A phenylalanine on a helix of the target, the copper-binding electron carrier plastocyanin, marks one side of a site that also takes in a β-strand and several loops. The binder is a 74-residue miniprotein.

Target sequence: MIAGADDGVASVMRFIEPKVVIHVGESVSFVNNGMGEPHTVTFGAEPANPFPPLGDPTNYTGGQLNSGILPPGVTFTVTFNKAGVYDYICALHDYFGMVGKVVVKD

Starting binder: RRRYRIEDARRLQVIDENGNIYMNSGSVKRIEVFEEDGRYYAEFFYYYSPVTKRIEISREVAEELIEEARRQNQ

Co-folded model of the target and the binder:
């Protein structure tokens, strides 16, 4: 999806932000369920260039994490090793409410 | 059996029973939510393919999606 209101849609309904609750040491998998659209999964500061992955998804404790470009059908898995509330976006589609939250409890 | 239709699903995210987050966008035409044998499902329909994808979802996720379907119908 590209920037701008009504980009291919006259009126866009935003689904509620998903909220996932897990415990420290557990993982969340993100699935690109499109047929042709790329996505990212991005935590923390949004990079100027979303193409390269950033950070270590196998041991996420906060800060900047970026999946890079996920093709359709591809899964990106993050292991959370610190309690907290972590907001994520798709850096390519955040205008459309492609945002969410992972709550990590002890 | 009743199916609830979410006609504008391109920007929705759906969580399956195992906690996997399905990120949807432009190619997803609609989502249908239904119950079959005490289990709840979301079925994705696509603009460019007759193939659909069905995932199992929790009762809680199903109720949220049904509420969204009702909101879209006003």
């Amino acid at each position: 999806m590209i920037a701008g209101a009504d980009d291919g849609v006259a009126s866009v309904m935003r689904f509620i932000e998903p909220k996932v609750v897990i415990h420290v040491g557990e993982s969340v998998s993100f699935v690109n369920n499109g047929m042709g659209e790329p996505h990212t999964v991005t935590f923390g500061a949004e990079p100027a260039n979303p193409f390269p992955p950033l950070g270590d998804p196998t041991n996420y404790t906060g800060g900047q994490l970026n999946s890079g470009i996920l093709p359709p059908g591809v899964t990106f898995t993050v292991t959370f090793n610190k309690a907290g509330v972590y907001d994520y976006i798709c850096a390519l589609h955040d205008y459309f409410g492609m945002v969410g939250k992972v709550v990590v409890k002890d | 059996r009743r199916r609830y239709r979410i006609e504008d699903a391109r920007r929705l995210q759906v969580i399956d029973e195992n906690g996997n987050i399905y990120m949807n966008s432009g190619s997803v035409k609609r989502i249908e939510v239904f119950e079959e044998d005490g289990r709840y499902y979301a079925e994705f329909f696509y603009y460019y393919s007759p193939v659909t994808k069905r995932i199992e979802i929790s009762r809680e996720v199903a109720e949220e999606l049904i509420e969204e379907a009702r909101r879209q119908n006003q």

That phenylalanine, target F15, meets binder L12 and E68, while binder I21 and M23 pair through their backbones with target S29, V31 and N33. All structures and binding outcomes here are computed, not measured. Each variant is made from the working design, the best so far, and all mutations are in the binder.

## Variant 1: R10M and F44M

Loop residue R10 rests on target M1, and strand residue F44 on target N33. Introduced together, R10M and F44M compromise predicted affinity. M10 shifts to target F96 and M44 only grazes N33, although binder Y46 gains contacts with target N33 and G34. Losing the aromatic cover over N33 may be the cost, but neither mutation is tested alone.

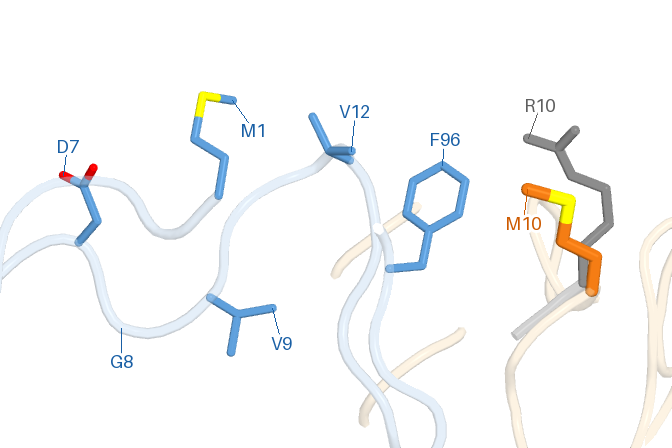
R10M near target M1 and F96, with the old side chain gray, the new one orange and target residues blue. These views use one predicted model apiece and draw its polar contacts as dashes; the text follows the consensus of the predictions, so the two can differ.

## Variant 2: Y46W and E68Q

Strand residue Y46 hydrogen-bonds to target N33 and lies against M35; helix residue E68 touches target F15. The Y46W/E68Q form is predicted to perform far worse than the working design. No reliable complex emerges. Tryptophan's bulk and lack of a hydroxyl may disturb the N33 contact, though E68Q could also contribute.

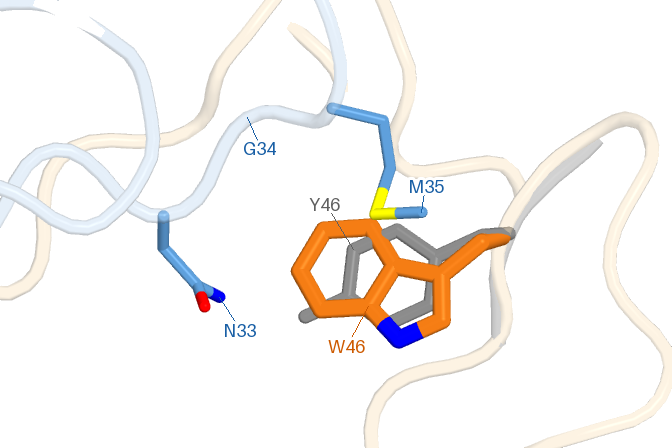
Y46W, laid onto the earlier pose, beside target N33, G34 and M35.

## Variant 3: L65M

Helix residue L65 has no consistent target contact. Against the working design, L65M likely ties on predicted binding. M65 also stays uninvolved, which may explain the tie, and new hydrogen bonds from binder N24 and Y46 bring no evident benefit.

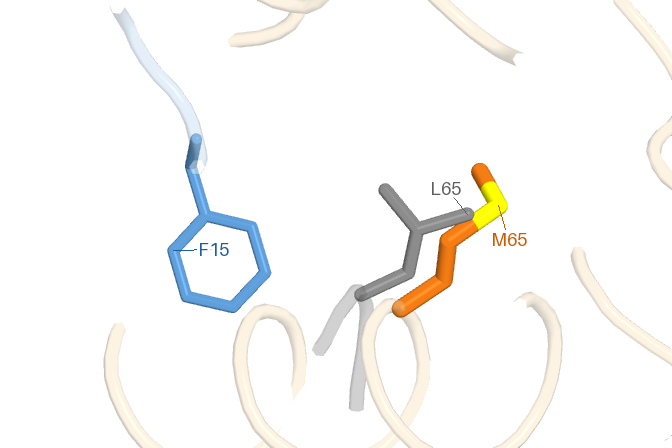
L65M shown with target F15.

## Variant 4: R11M

Loop residue R11 leans on target F96. The R11M variant's modelled affinity seems about the same as the working design's. M11 keeps F96 and adds target I16, suggesting that this contact does not require a positive charge.

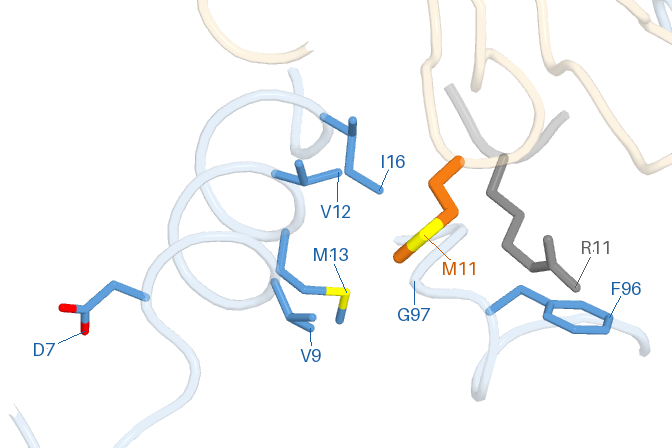
R11M near target I16 and F96.

## Variant 5: R11G

R11G removes the side chain that meets target F96. The change leaves predicted affinity essentially unaltered. G11 only brushes target M13, F15, F96 and M98, while binder S49 gains contact with target M35. The arginine side chain appears dispensable in this setting.

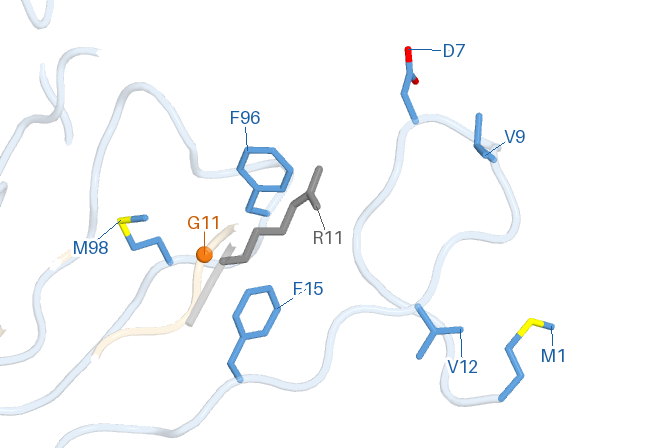
R11G near target F15, F96 and M98.

## Variant 6: M23S and E68M

Strand residue M23 sits among target F30, H39, V41 and M98, and helix residue E68 touches target F15. Together, M23S and E68M severely compromise predicted affinity. The binder cannot be placed with confidence. Serine is probably too small and polar for that largely hydrophobic pocket, although its effect is not separated from that of E68M.

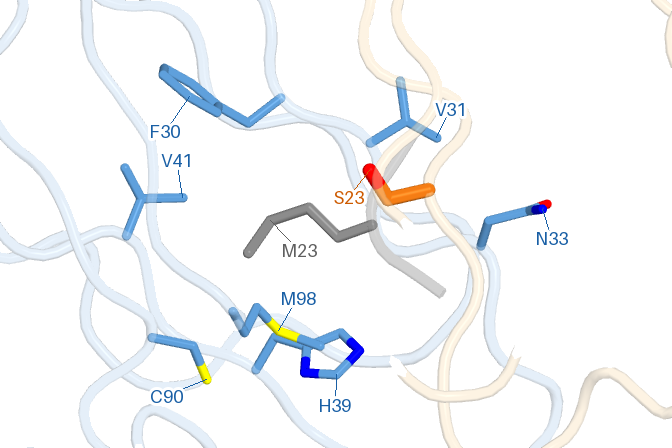
M23S, laid onto the earlier pose, among target F30, H39, V41 and M98.

## Variant 7: I21H and E64G

Strand residue I21 nestles against target V20, V28, F30 and Y88; helix residue E64 skims target F15 and I16. The I21H/E64G form is predicted to perform worse than the working design. Its placement is uncertain. Polar histidine may suit the hydrophobic patch poorly, glycine may loosen the helix, or both.

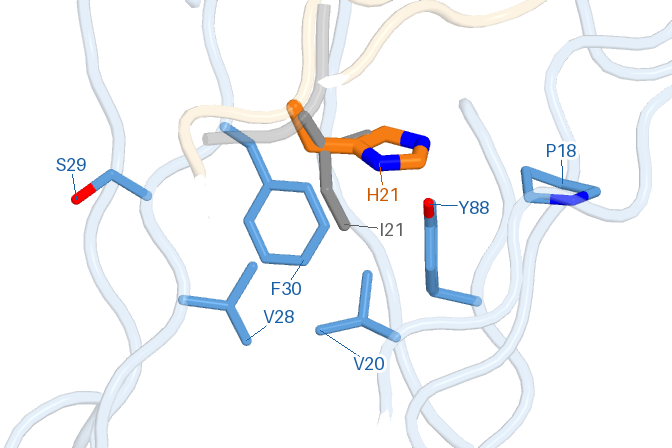
I21H among target V20, V28, F30 and Y88.

## Variant 8: G26P

The backbone of loop residue G26 hydrogen-bonds to target E37. Against the working design, G26P likely loses heavily on predicted binding. No dependable binding arrangement results. Proline lacks an amide hydrogen and restricts the backbone, which the loop may not accommodate in this particular sequence.

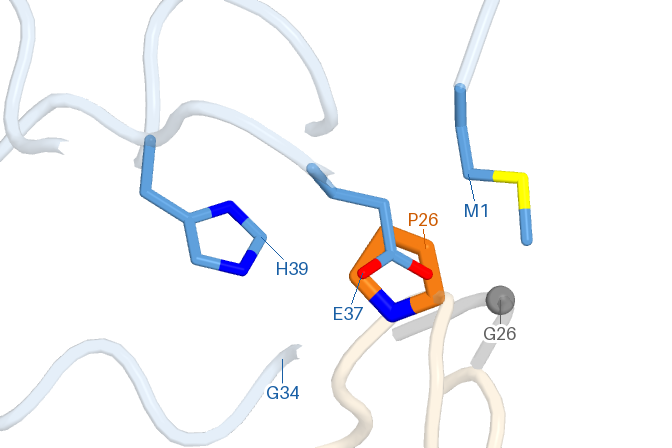
G26P, laid onto the earlier pose, near target E37 and H39.

## Variant 9: L65R

L65R puts a charge at a helix position with no lasting target contact. The variant's modelled affinity seems lower than the working design's. R65 makes no stable contact either; binder Y46 gains a hydrogen bond to target N33, and binder M23 loses target H39. Since methionine is tolerated, this position may need a nonpolar side chain to support the fold.

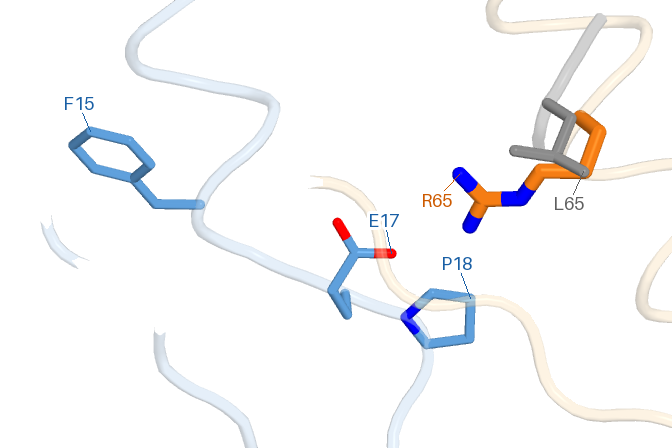
L65R shown with target F15, E17 and P18.

## Variant 10: N20T

N20, on the binder's pairing strand, lightly touches target S29 and V31. The N20T change increases predicted affinity, and this variant replaces the starting sequence as the working design. T20 settles against both residues. Binder N24 gains a backbone hydrogen bond to target H39, while binder S27 loses its bonds to target E37. β-branched threonine favors strands and plausibly steadies the pairing.

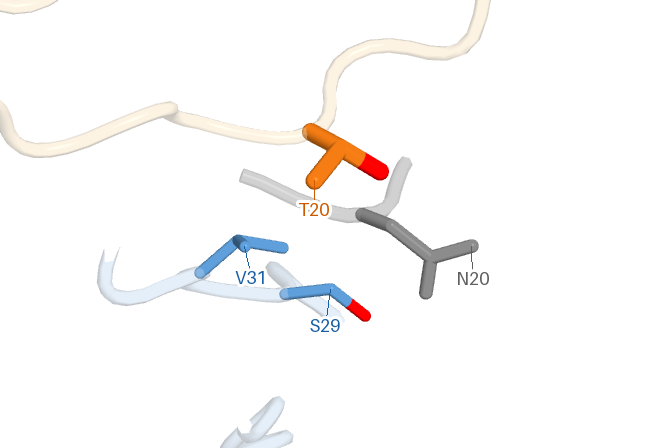
N20T beside target S29 and V31.

## Variant 11: L12M

Loop residue L12 lies against target F15. Introduced into the binder, L12M improves predicted affinity and is carried forward. M12 keeps F15, and neighboring Q13 now reaches target M98. Flexible, unbranched methionine may fit the ring while letting Q13 seat more closely.

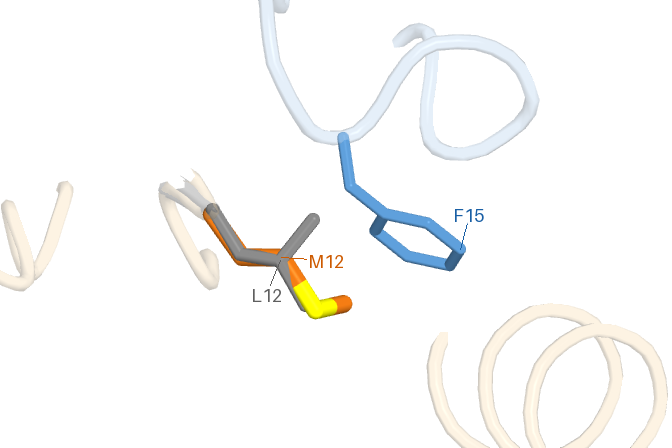
L12M beside target F15.

## Variant 12: I15M

Strand residue I15 now only grazes target P18 and V20. The I15M form is predicted to perform far worse than the working design. M15 brushes V20 alone. Binder R11 gains target M13, but binder M12 and Q13 lose target F15 and M98, respectively. Isoleucine may therefore matter by holding this strand and the adjoining loop in place.

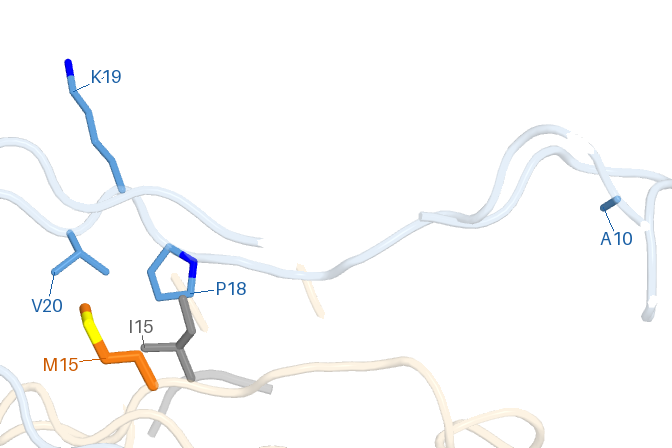
I15M near target P18 and V20.

## Variant 13: R11L

Binder R11 still rests on target F96. Against the working design, R11L likely loses on predicted binding. L11 retains F96, but binder Q13 loses target M98. Methionine and glycine are tolerated in the starting sequence, so the cause may be disturbance of the newly gained Q13 contact rather than loss of charge.

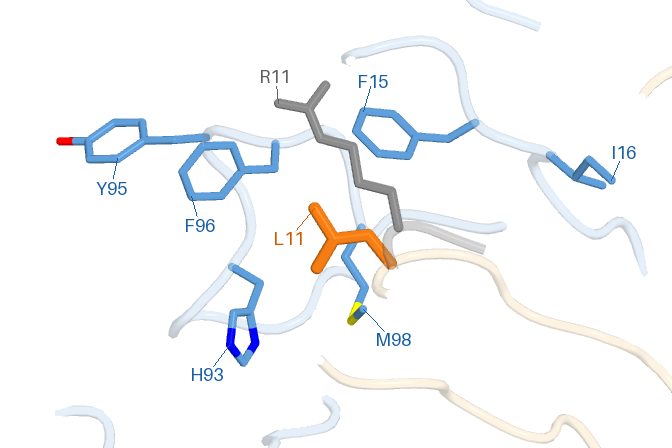
R11L near target F96 and M98.

## Variant 14: S25L

Loop residue S25 touches and hydrogen-bonds to target E37. The S25L variant's modelled affinity seems much lower than the working design's. L25 instead meets target H39, H93 and M98. Binder Q13 loses packing against target Y88 and M98, and binder M23 also loses M98. Leucine apparently sacrifices a polar anchor and crowds out existing contacts.

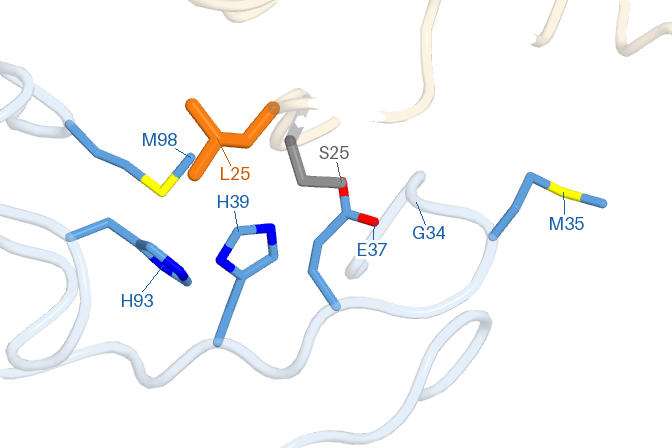
S25L among target E37, H39, H93 and M98.

## Variant 15: R10L and M12V

Loop residues R10 and M12 now contact target F96 and F15, respectively. Together, R10L and M12V sharply decrease predicted affinity. L10 has no persistent partner, V12 just reaches target I16, and binder R11, Q13 and N24 all lose contacts. Valine may be too short to cover F15, but R10L could share responsibility.

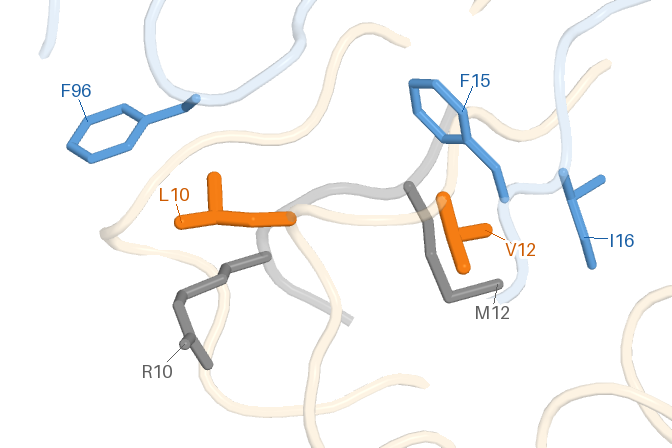
M12V and R10L near target F15, I16 and F96.

## Variant 16: Y22W and G26P

Strand residue Y22 covers target V31 and N33, and the G26 backbone bonds to target E37. Introduced together, Y22W and G26P improve predicted affinity, and both are kept. W22 covers the same residues, while P26 presses against target E37 and F96. Binder E64 gains a salt bridge to target R14, and binder Y46 adds packing against N33 as binder K53 loses its hydrogen bond there.

G26P alone fares badly in the starting sequence, so its effect seems to depend on context. W22, T20 or M12 may help accommodate proline, but the contacts do not show how, and neither new mutation can be credited separately.

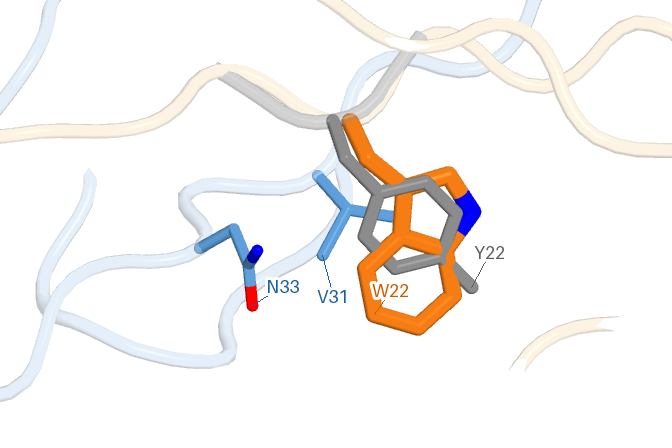
Y22W beside target V31 and N33.

## The resulting design

The best design combines L12M, N20T, Y22W and G26P. It has a confidently modelled interface and is predicted to bind far better than the start.

Final binder: RRRYRIEDARRMQVIDENGTIWMNSPSVKRIEVFEEDGRYYAEFFYYYSPVTKRIEISREVAEELIEEARRQNQ

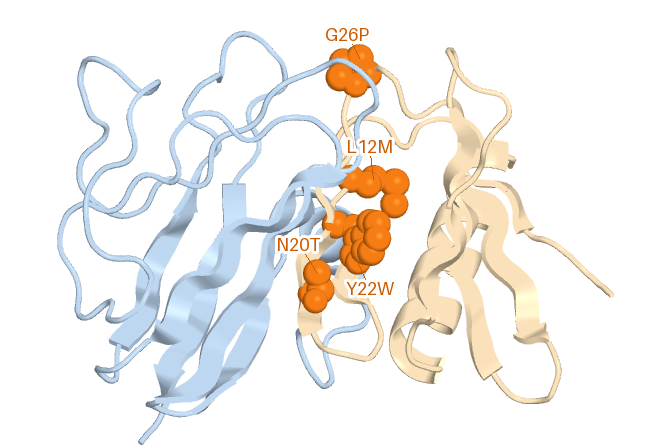
The final complex, with the target pale blue, the binder pale orange and side chains that differ from the start as orange spheres.

The predictions favor a binder strand paired with target S29, V31 and N33. On one face, hydrophobic I21 and M23 fill the surface around target F30; on the other, β-branched T20 and an aromatic residue at 22 cover the target strand. Nearby, they favor methionine at binder position 12 against target F15, isoleucine at 15, and Q13 reaching target Y88 and M98. Small polar S25 and S27 engage target E37, while binder F44 and Y46 cover target N33.

The predictions disfavor leucine at binder positions 11 and 25, methionine at 15 and arginine at 65. Paired mutations also warn, less conclusively, against polar residues at 21 or 23, a shorter side chain at 12, and replacing F44 or Y46. Proline at 26 is supported only alongside the other retained mutations.